The surface this binder covers is largely greasy: loops rich in phenylalanine and methionine, beside a helical stretch that mixes nonpolar and charged side chains. It belongs to a lipid/polyisoprenoid-binding YceI-like domain-containing protein from candidate division NC10. Nothing here is measured; every structure and outcome is computed.

Target: MVVFGFAEAGGACELPPLPETAKPRATYRLDETKSVVRFDAKAFMHDFTGKTFKLLGSIRVGDLDRLPDVEACVTIDAASLETGIATRDGIMRDDHLETAKFPTIDFVLKKVEAVSRQSGGWDFTARGNLSLHGVSREIIFPVRAHQAGDIVRLAAEVPLKMTDYRIRIPTFLFFTVEDRVVVRFDVTAKRAQ

Starting binder, a minibinder with three helices: NEANFRATVRAIAEVLRELVRNPRGGRGEFDRMRRSLFMLFDEEEIRRFFRQAIFLVRERRRR

In silico complex, binder last:
């Protein structure tokens, strides 16, 4: 029997089943055809952007008008990140993200705070665990969410330090990629239940 | 800038000289340098750096 390394390596985003006595909850699934995750990196001579559309995720809420009763998780295929230059992408996967060892990037929401109602949506602070490059750390970031019928759109910017996740920073002489990277989520979720 | 360009070209030339002098021993440093350059610079910038560095290596060998 051959073991499928990719299938065994990461946690798939799964939310626990609801008890039969629980109040009805809405479940939304991320739509990878209308969602993107980007990162912006600053190199000495040029900035570059990486992006991926290969993400899975679920959001379950009791009442969209009364956050913070929300559960959520997202899984990203780490090898799917692309910067527009194939050679750089290969080096990034092999030398920096090490995607053969760490095939997924996972976020699990733990808490929603500071909820503010907006026209057509909400602003709030998300607190959760990000697993990246084999390191899990709590992150806290503001989110803007908008609802239109069965669609929820979410946008956020998350500054990260590569060294916090033990990601090796590319250097040559005194040239380097800056440690601070800004991750941007622009994701759409559709009602599934 | 001009000073950074010259410093980069000289550093690449040194790695290339070692590769020419000792092809088996110099390959590791060359590969590490090349991979770092692709993370730091555009392909056109890298091409410019190597063109100048190769010229410098060839000039010294012709003496």
């Amino acid at each position: 029997m051959v073991v499928f390394g990719f299938a065994e390596a990461g946690g798939a985003c799964e939310l626990p089943p609801l008890p039969e006595t629980a109040k009805p909850r809405a479940t939304y699934r991320l739509d990878e055809t209308k969602s993107v995750v980007r990162f912006d990196a600053k190199a000495f001579m040029h900035d570059f952007t990486g992006k991926t559309f290969k993400l899975l995720g679920s959001i379950r809420v009791g009442d969209l008008d009364r956050l913070p009763d929300v559960e959520a998780c997202v899984t990203i295929d780490a090898a799917s990140l692309e910067t527009g230059i194939a050679t750089r992408d290969g080096i990034m996967r092999d030398d920096h993200l090490e995607t053969a060892k760490f095939p997924t990037i996972d976020f699990v929401l733990k808490k929603v705070e500071a909820v503010s109602r907006q026209s057509g949506g909400w602003d709030f602070t998300a607190r959760g665990n990000l697993s990246l490059h084999g390191v899990s750390r709590e992150i806290i970031f503001p989110v803007r969410a908008h609802q239109a019928g069965d669609i929820v759109r979410l946008a956020a910017e998350v500054p990260l330090k590569m060294t916090d996740y033990r990601i090796r920073i590319p250097t040559f002489l005194f040239f380097t990629v800056e440690d601070r990277v800004v991750v941007r989520f622009d994701v759409t979720a559709k009602r599934a239940q | 800038n001009e000073a950074n360009f010259r410093a980069t070209v000289r550093a690449i030339a040194e790695v290339l000289r070692e590769l020419v002098r000792n092809p088996r021993g110099g390959r590791g440093e060359f590969d590490r340098m090349r991979r770092s350059l692709f993370m730091l610079f555009d392909e056109e910038e890298i091409r410019r750096f190597f063109r100048q560095a190769i010229f410098l290596v060839r000039e010294r060998r012709r003496r």

Each candidate makes one or more swaps in the template, the best binder so far.

We begin with F38Y in the binder's second helix, where phenylalanine rests on target T87 and I91. Modelled in complex, the variant is seemingly no different as a binder. Tyrosine keeps the same partners, so its hydroxyl appears to add little.

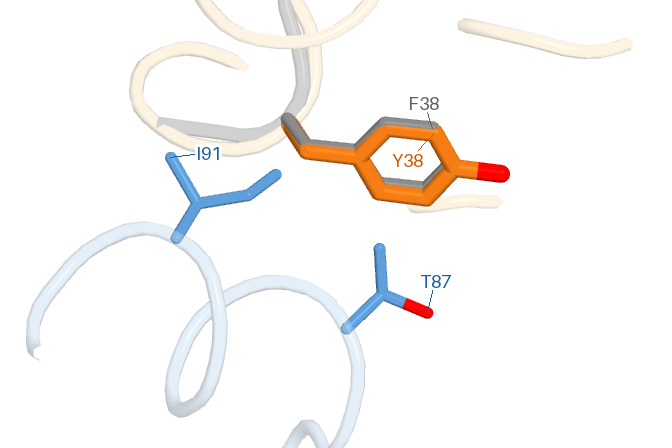
F38Y beside target T87 and I91, with the old side chain gray, the new one orange and target residues blue. Dashes in these pictures mark polar contacts in a single prediction; a bond that most other predictions lack is treated as absent in the text.

Next the binder is altered by A11M, M33Y, F38Y and M39V. Its A11 and M33 touch target F172, A11 also reaches L173, and M39 nestles among target R88, I91, M92, H96 and P170. Its predicted grip is greatly loosened. No reliable pose emerges. F38Y was harmless alone, so suspicion falls on the others: valine may be too short for methionine's niche, or the larger residues may crowd target F172.

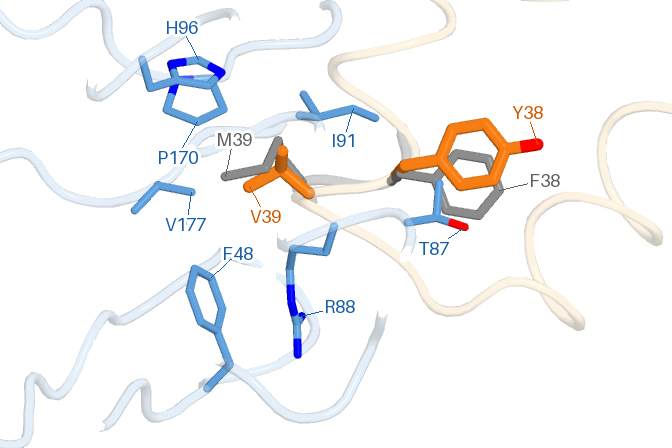
M39V and F38Y near target T87, R88, I91, H96 and P170.

Consider F41H, in the loop after the second helix, where phenylalanine lies against target M45 and F175. It worsens predicted binding sharply. The binder finds no dependable placement, perhaps because a smaller, polar ring suits these oily neighbours poorly.

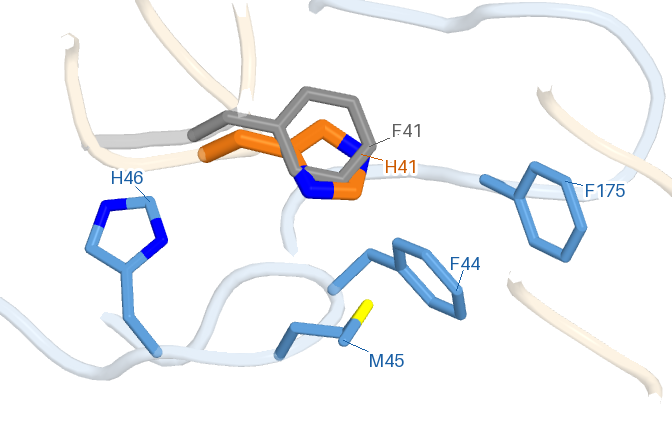
F41H with target F44, M45, H46 and F175.

One position along, D42L replaces an aspartate touching target H46. The computed verdict is a much improved binder. Leucine still meets H46, and binder L40 now reaches target P170. Shedding a charge beside a greasy interface may make burial cheaper and let the loop settle. This candidate becomes the template.

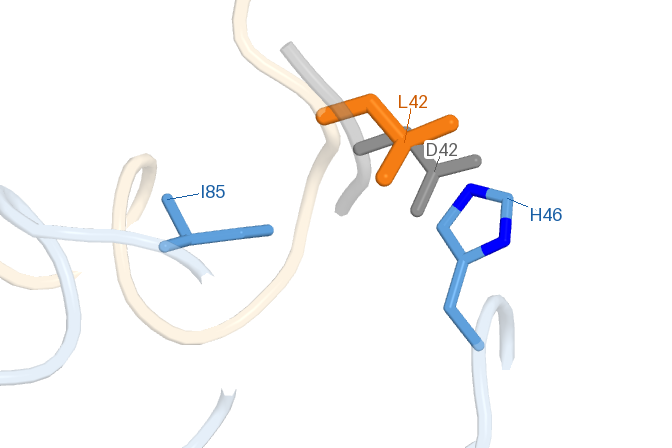
D42L with target H46 and I85.

Now come N4Y, T8A, F38H and E43P. In this template's first helix, N4 touches target F174 and T8 touches F172. Binder F38 rests on target T87 and I91, while E43, in the third helix, grazes I85 and T87. The modelled variant is seemingly a stronger binder.

Tyrosine spreads across target F44, M45, F174 and F175, alanine meets F175, histidine adds a hydrogen bond to T87, and proline settles on I85. Binder A7 also gains target F174. The broad aromatic contact is an appealing explanation, but no swap is isolated. All four enter the template.

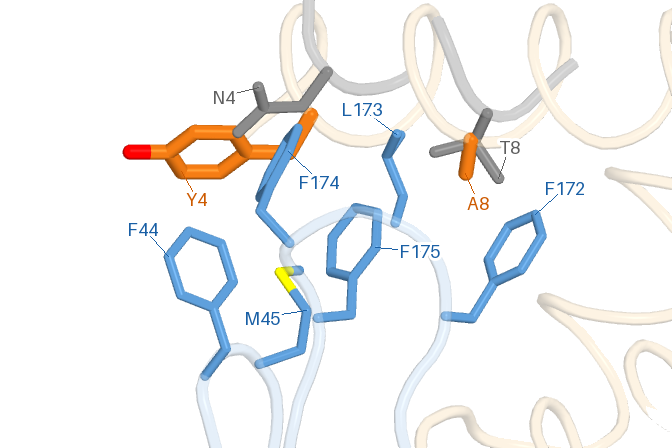
N4Y and T8A among target F44, M45, F172, F174 and F175.

The template is then altered by Y4M, F5M, R35Y and F41I. Binder Y4 and F41 share target M45 and F175, F5 has no steady partner, and R35 forms salt bridges with target D94 and D95. The expected grip is far looser, with no trustworthy pose. Losing either the interface rings or the charge pairing could be responsible.

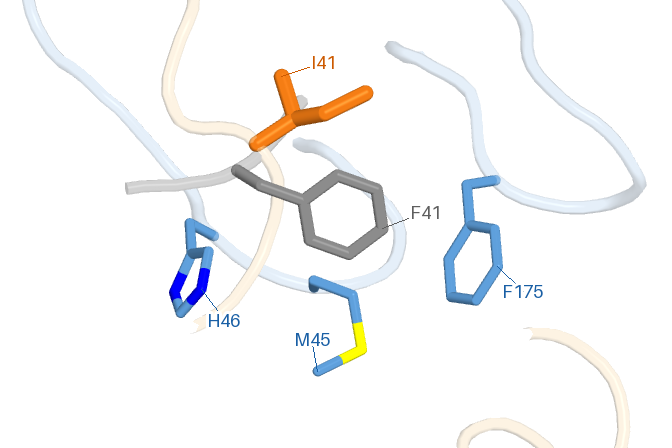
F41I, laid onto the template's pose, near target M45, H46 and F175.

Take A7V, F41L, L42R and P43L, whose original residues touch target F174, M45 and F175, H46, and I85, respectively. Together they worsen predicted binding greatly. The pose shifts, and none of the new side chains holds a steady contact. Binder Y4 loses target F44, and the hydrogen bonds from binder S36 to target T171 and binder H38 to target T87 vanish. Remaking the loop region may have unseated the binder.

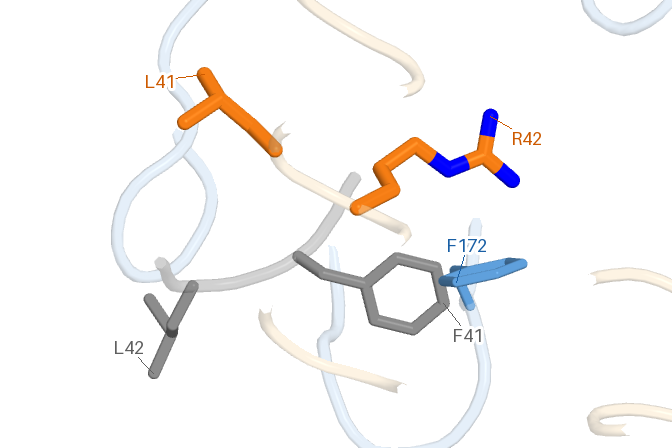
F41L and L42R near target F172, with the old binder laid onto the new pose.

The next candidate combines Y4F, R35S, F41Q and E45Y. It revisits the binder's two rings at target M45 and F175 and its salt-bridging arginine, and replaces a glutamate hydrogen-bonded to target H46. The computed verdict is a badly impaired binder, lacking a credible pose. Polar glutamine at position 41 is a plausible culprit, though the other swaps may contribute.

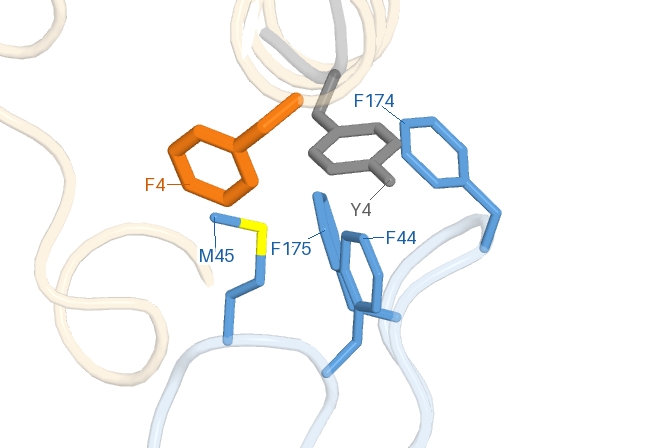
Y4F with target F44, M45, F174 and F175.

I12V shortens a side chain touching target F172, and its companion S36A replaces a serine hydrogen-bonded to the backbone of target T171. In the model, this variant seems no different as a binder. Valine retains F172, while alanine only brushes T171 and F172. The hydrogen bond looks dispensable, perhaps because it barely repays the cost of removing water.

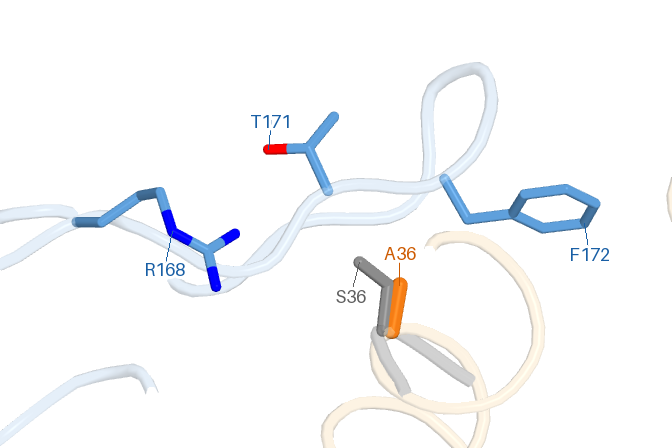
S36A near target R168, T171 and F172.

The binder is next altered by Y4F, F5A, H38L and P43V. Its Y4 covers the target's phenylalanine cluster, F5 has no steady partner, H38 hydrogen-bonds to target T87, and P43 sits on target I85. Its predicted grip is severely weakened, and no pose is convincing. Leucine cannot make histidine's hydrogen bond, and valine lacks proline's rigidity, but the cause remains unresolved.

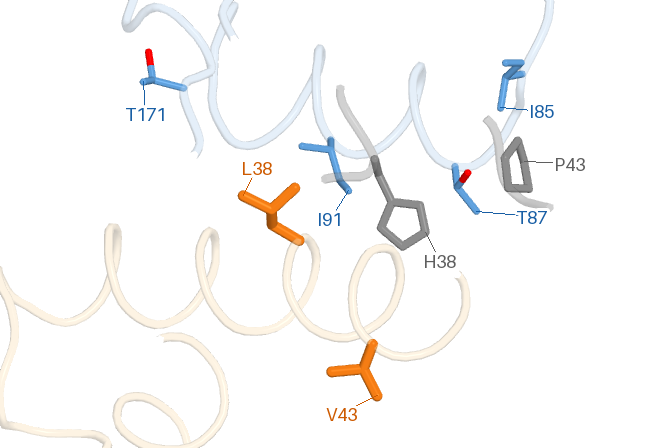
H38L and P43V, laid onto the template's pose, near target I85, T87 and I91.

Consider F30Y, at a second-helix position with no lasting target contact. It tends to leave predicted binding alone. Tyrosine also stays clear of the target, which probably explains the indifference.

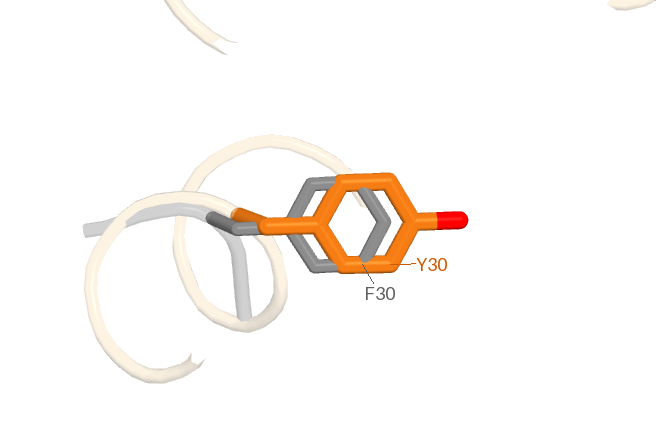
F30Y, with no target residue close enough to draw.

Another candidate pairs F30Y with F55R, in the third helix and likewise without a steady target partner. The computed verdict is an equivalent binder. Neither new residue engages the target, and although binder H38 slips off target I91, the cost appears negligible.

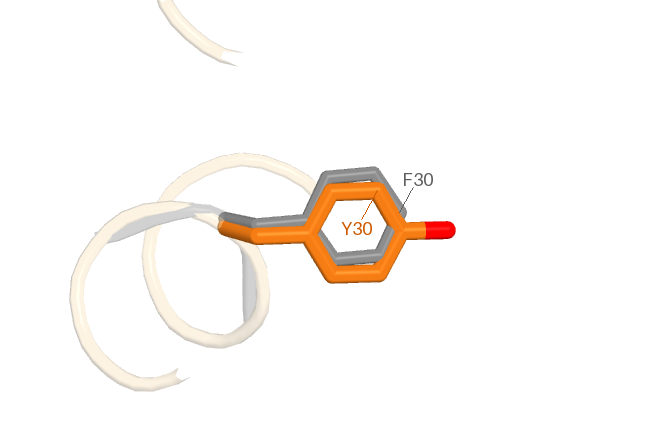
F30Y in the paired variant, with no target residue within drawing range.

Now try L40I, F41L, L42D and E45S. Binder L40 lies among target P170, T171, F172, F175 and T176, F41 meets target M45 and F175, and L42 and E45 both touch target H46. The modelled variant is seemingly a far weaker binder.

Isoleucine loses target F172, leucine merely skims F44, M45 and H46, and serine gives up the hydrogen bond to H46. Binder H38 also loses its bond to target T87. Aspartate gains a backbone hydrogen bond to H46, but reverses an earlier favorable swap. Looser packing and the restored charge probably both matter.

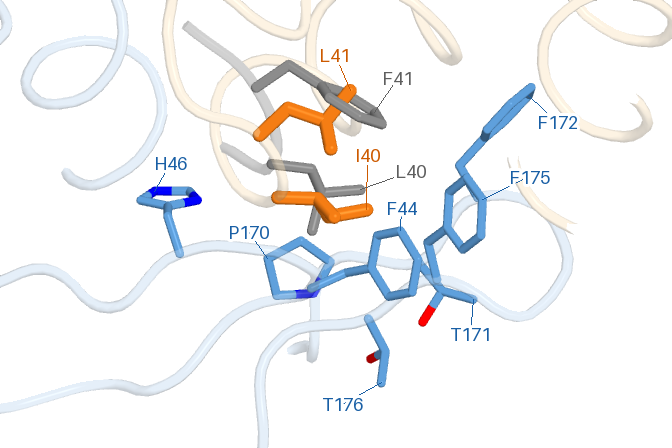
L40I and F41L near target F44, H46, P170, F172 and F175.

The binder is altered by Y4L and L37K, replacing the tyrosine on the target's phenylalanine cluster and a second-helix leucine on target F172. Its expected grip is drastically loosened, leaving no reliable pose. Leucine offers less surface than tyrosine, and lysine brings charge to a greasy contact; either could explain it.

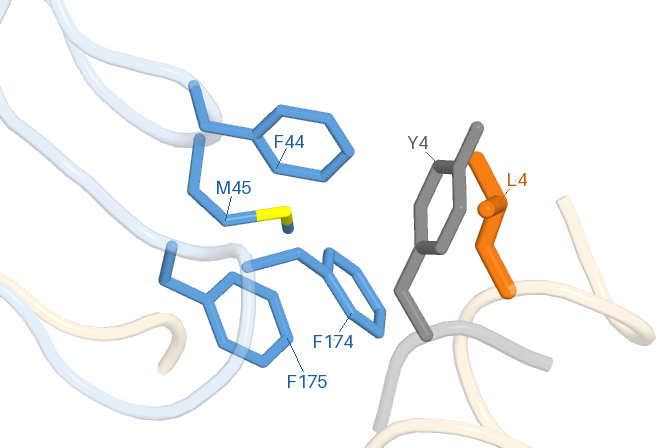
Y4L, laid onto the template's pose, with target F44, M45, F174 and F175.

Consider A11G with S36A, trimming an alanine against target F172 and the serine bonded to target T171. The pair tends to improve predicted binding. Glycine only grazes target F172 and L173, and alanine only grazes T171 and F172, so new contacts do not explain the gain. Extra room for the target loop is one possibility. The earlier neutral pair containing S36A hints that glycine matters, but it is never tested alone. Both swaps join the template.

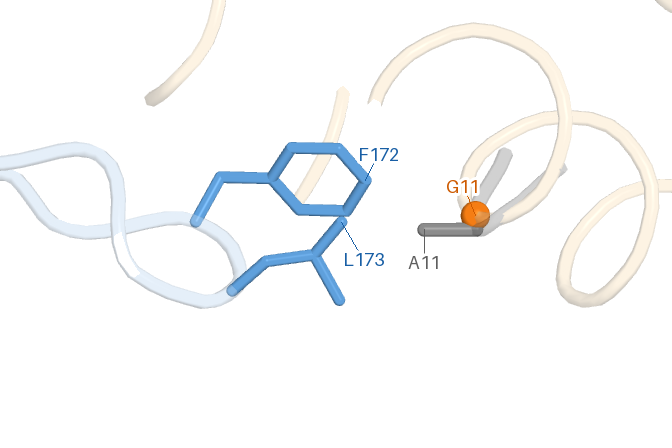
A11G beside target F172 and L173.

F41Y adds a hydroxyl to the binder ring lying against target M45 and F175. The computed verdict is a severely impaired binder, with no dependable pose. Since histidine also fares badly here, the site seems to need a wholly nonpolar ring of phenylalanine's size.

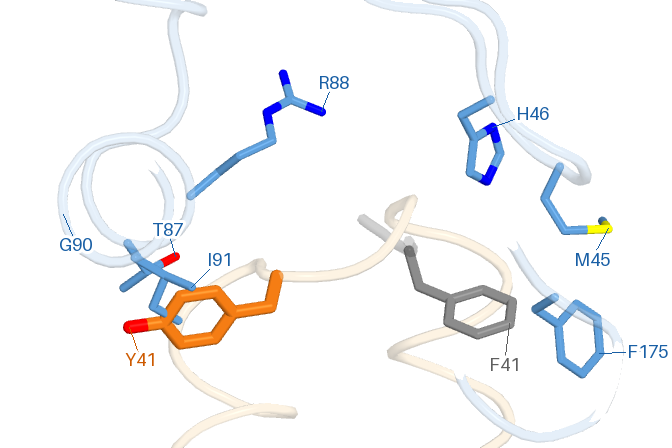
F41Y, laid onto the template's pose, near target M45, H46, T87 and F175.

I12V, now on its own, shortens the isoleucine touching target F172. The modelled variant is seemingly no different as a binder. Valine preserves the contact, suggesting that the extra carbon contributes little, and the template stays as it is.

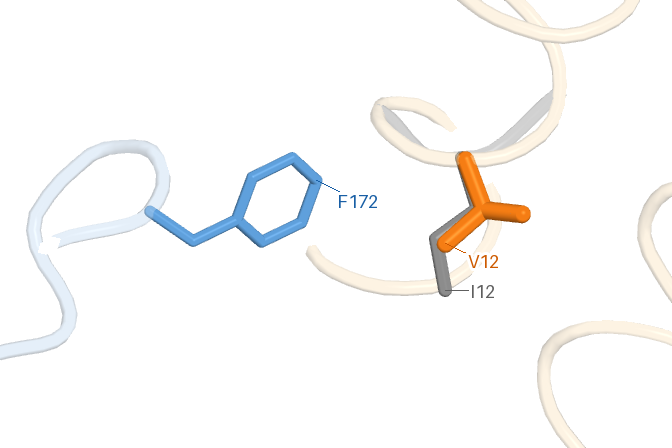
I12V beside target F172.

The best design carries N4Y, T8A, A11G, S36A, F38H, D42L and E43P. It is predicted to bind far better than the starting binder, through a confidently modelled interface.

Its sequence: NEAYFRAAVRGIAEVLRELVRNPRGGRGEFDRMRRALHMLFLPEEIRRFFRQAIFLVRERRRR

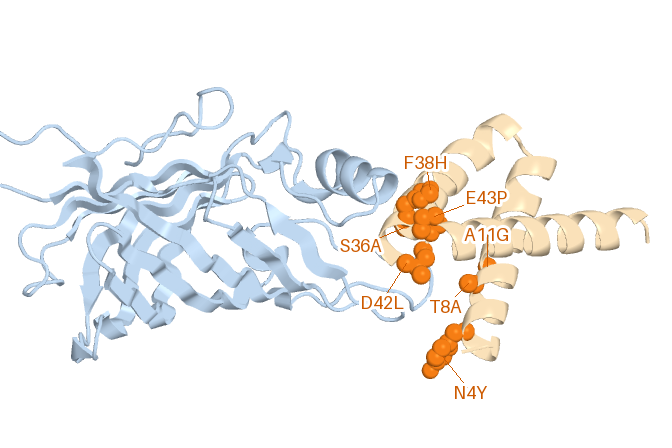
The whole final complex, with the target pale blue, the binder pale orange and side chains that differ from the start as orange spheres.

For this target, the predictions favor close nonpolar packing on the loops bearing M45 and F172 through F175. The clearest preferences in the binder are phenylalanine at 41, where every replacement appears in a much poorer candidate, and leucine over aspartate at 42. Tyrosine at 4 also looks valuable, though it is only ever changed alongside other residues.

The favored binder surrounds target F172 with greasy I12, M33, L37 and L40, and keeps positions 8, 11 and 36 small. Its M39 fills the niche by target I91 and M92, and its P43 rests on target I85. Polar contacts complete the interface: binder R35 with target D95, binder H38 with target T87, and binder E45 with target H46. Their individual worth is not established.

Binder positions 12, 30 and 55 tolerate the swaps tried. The predictions argue against polar rings at 41 and, less directly, against charge at 37 or 42, added bulk at 11, or a shorter side chain at 39.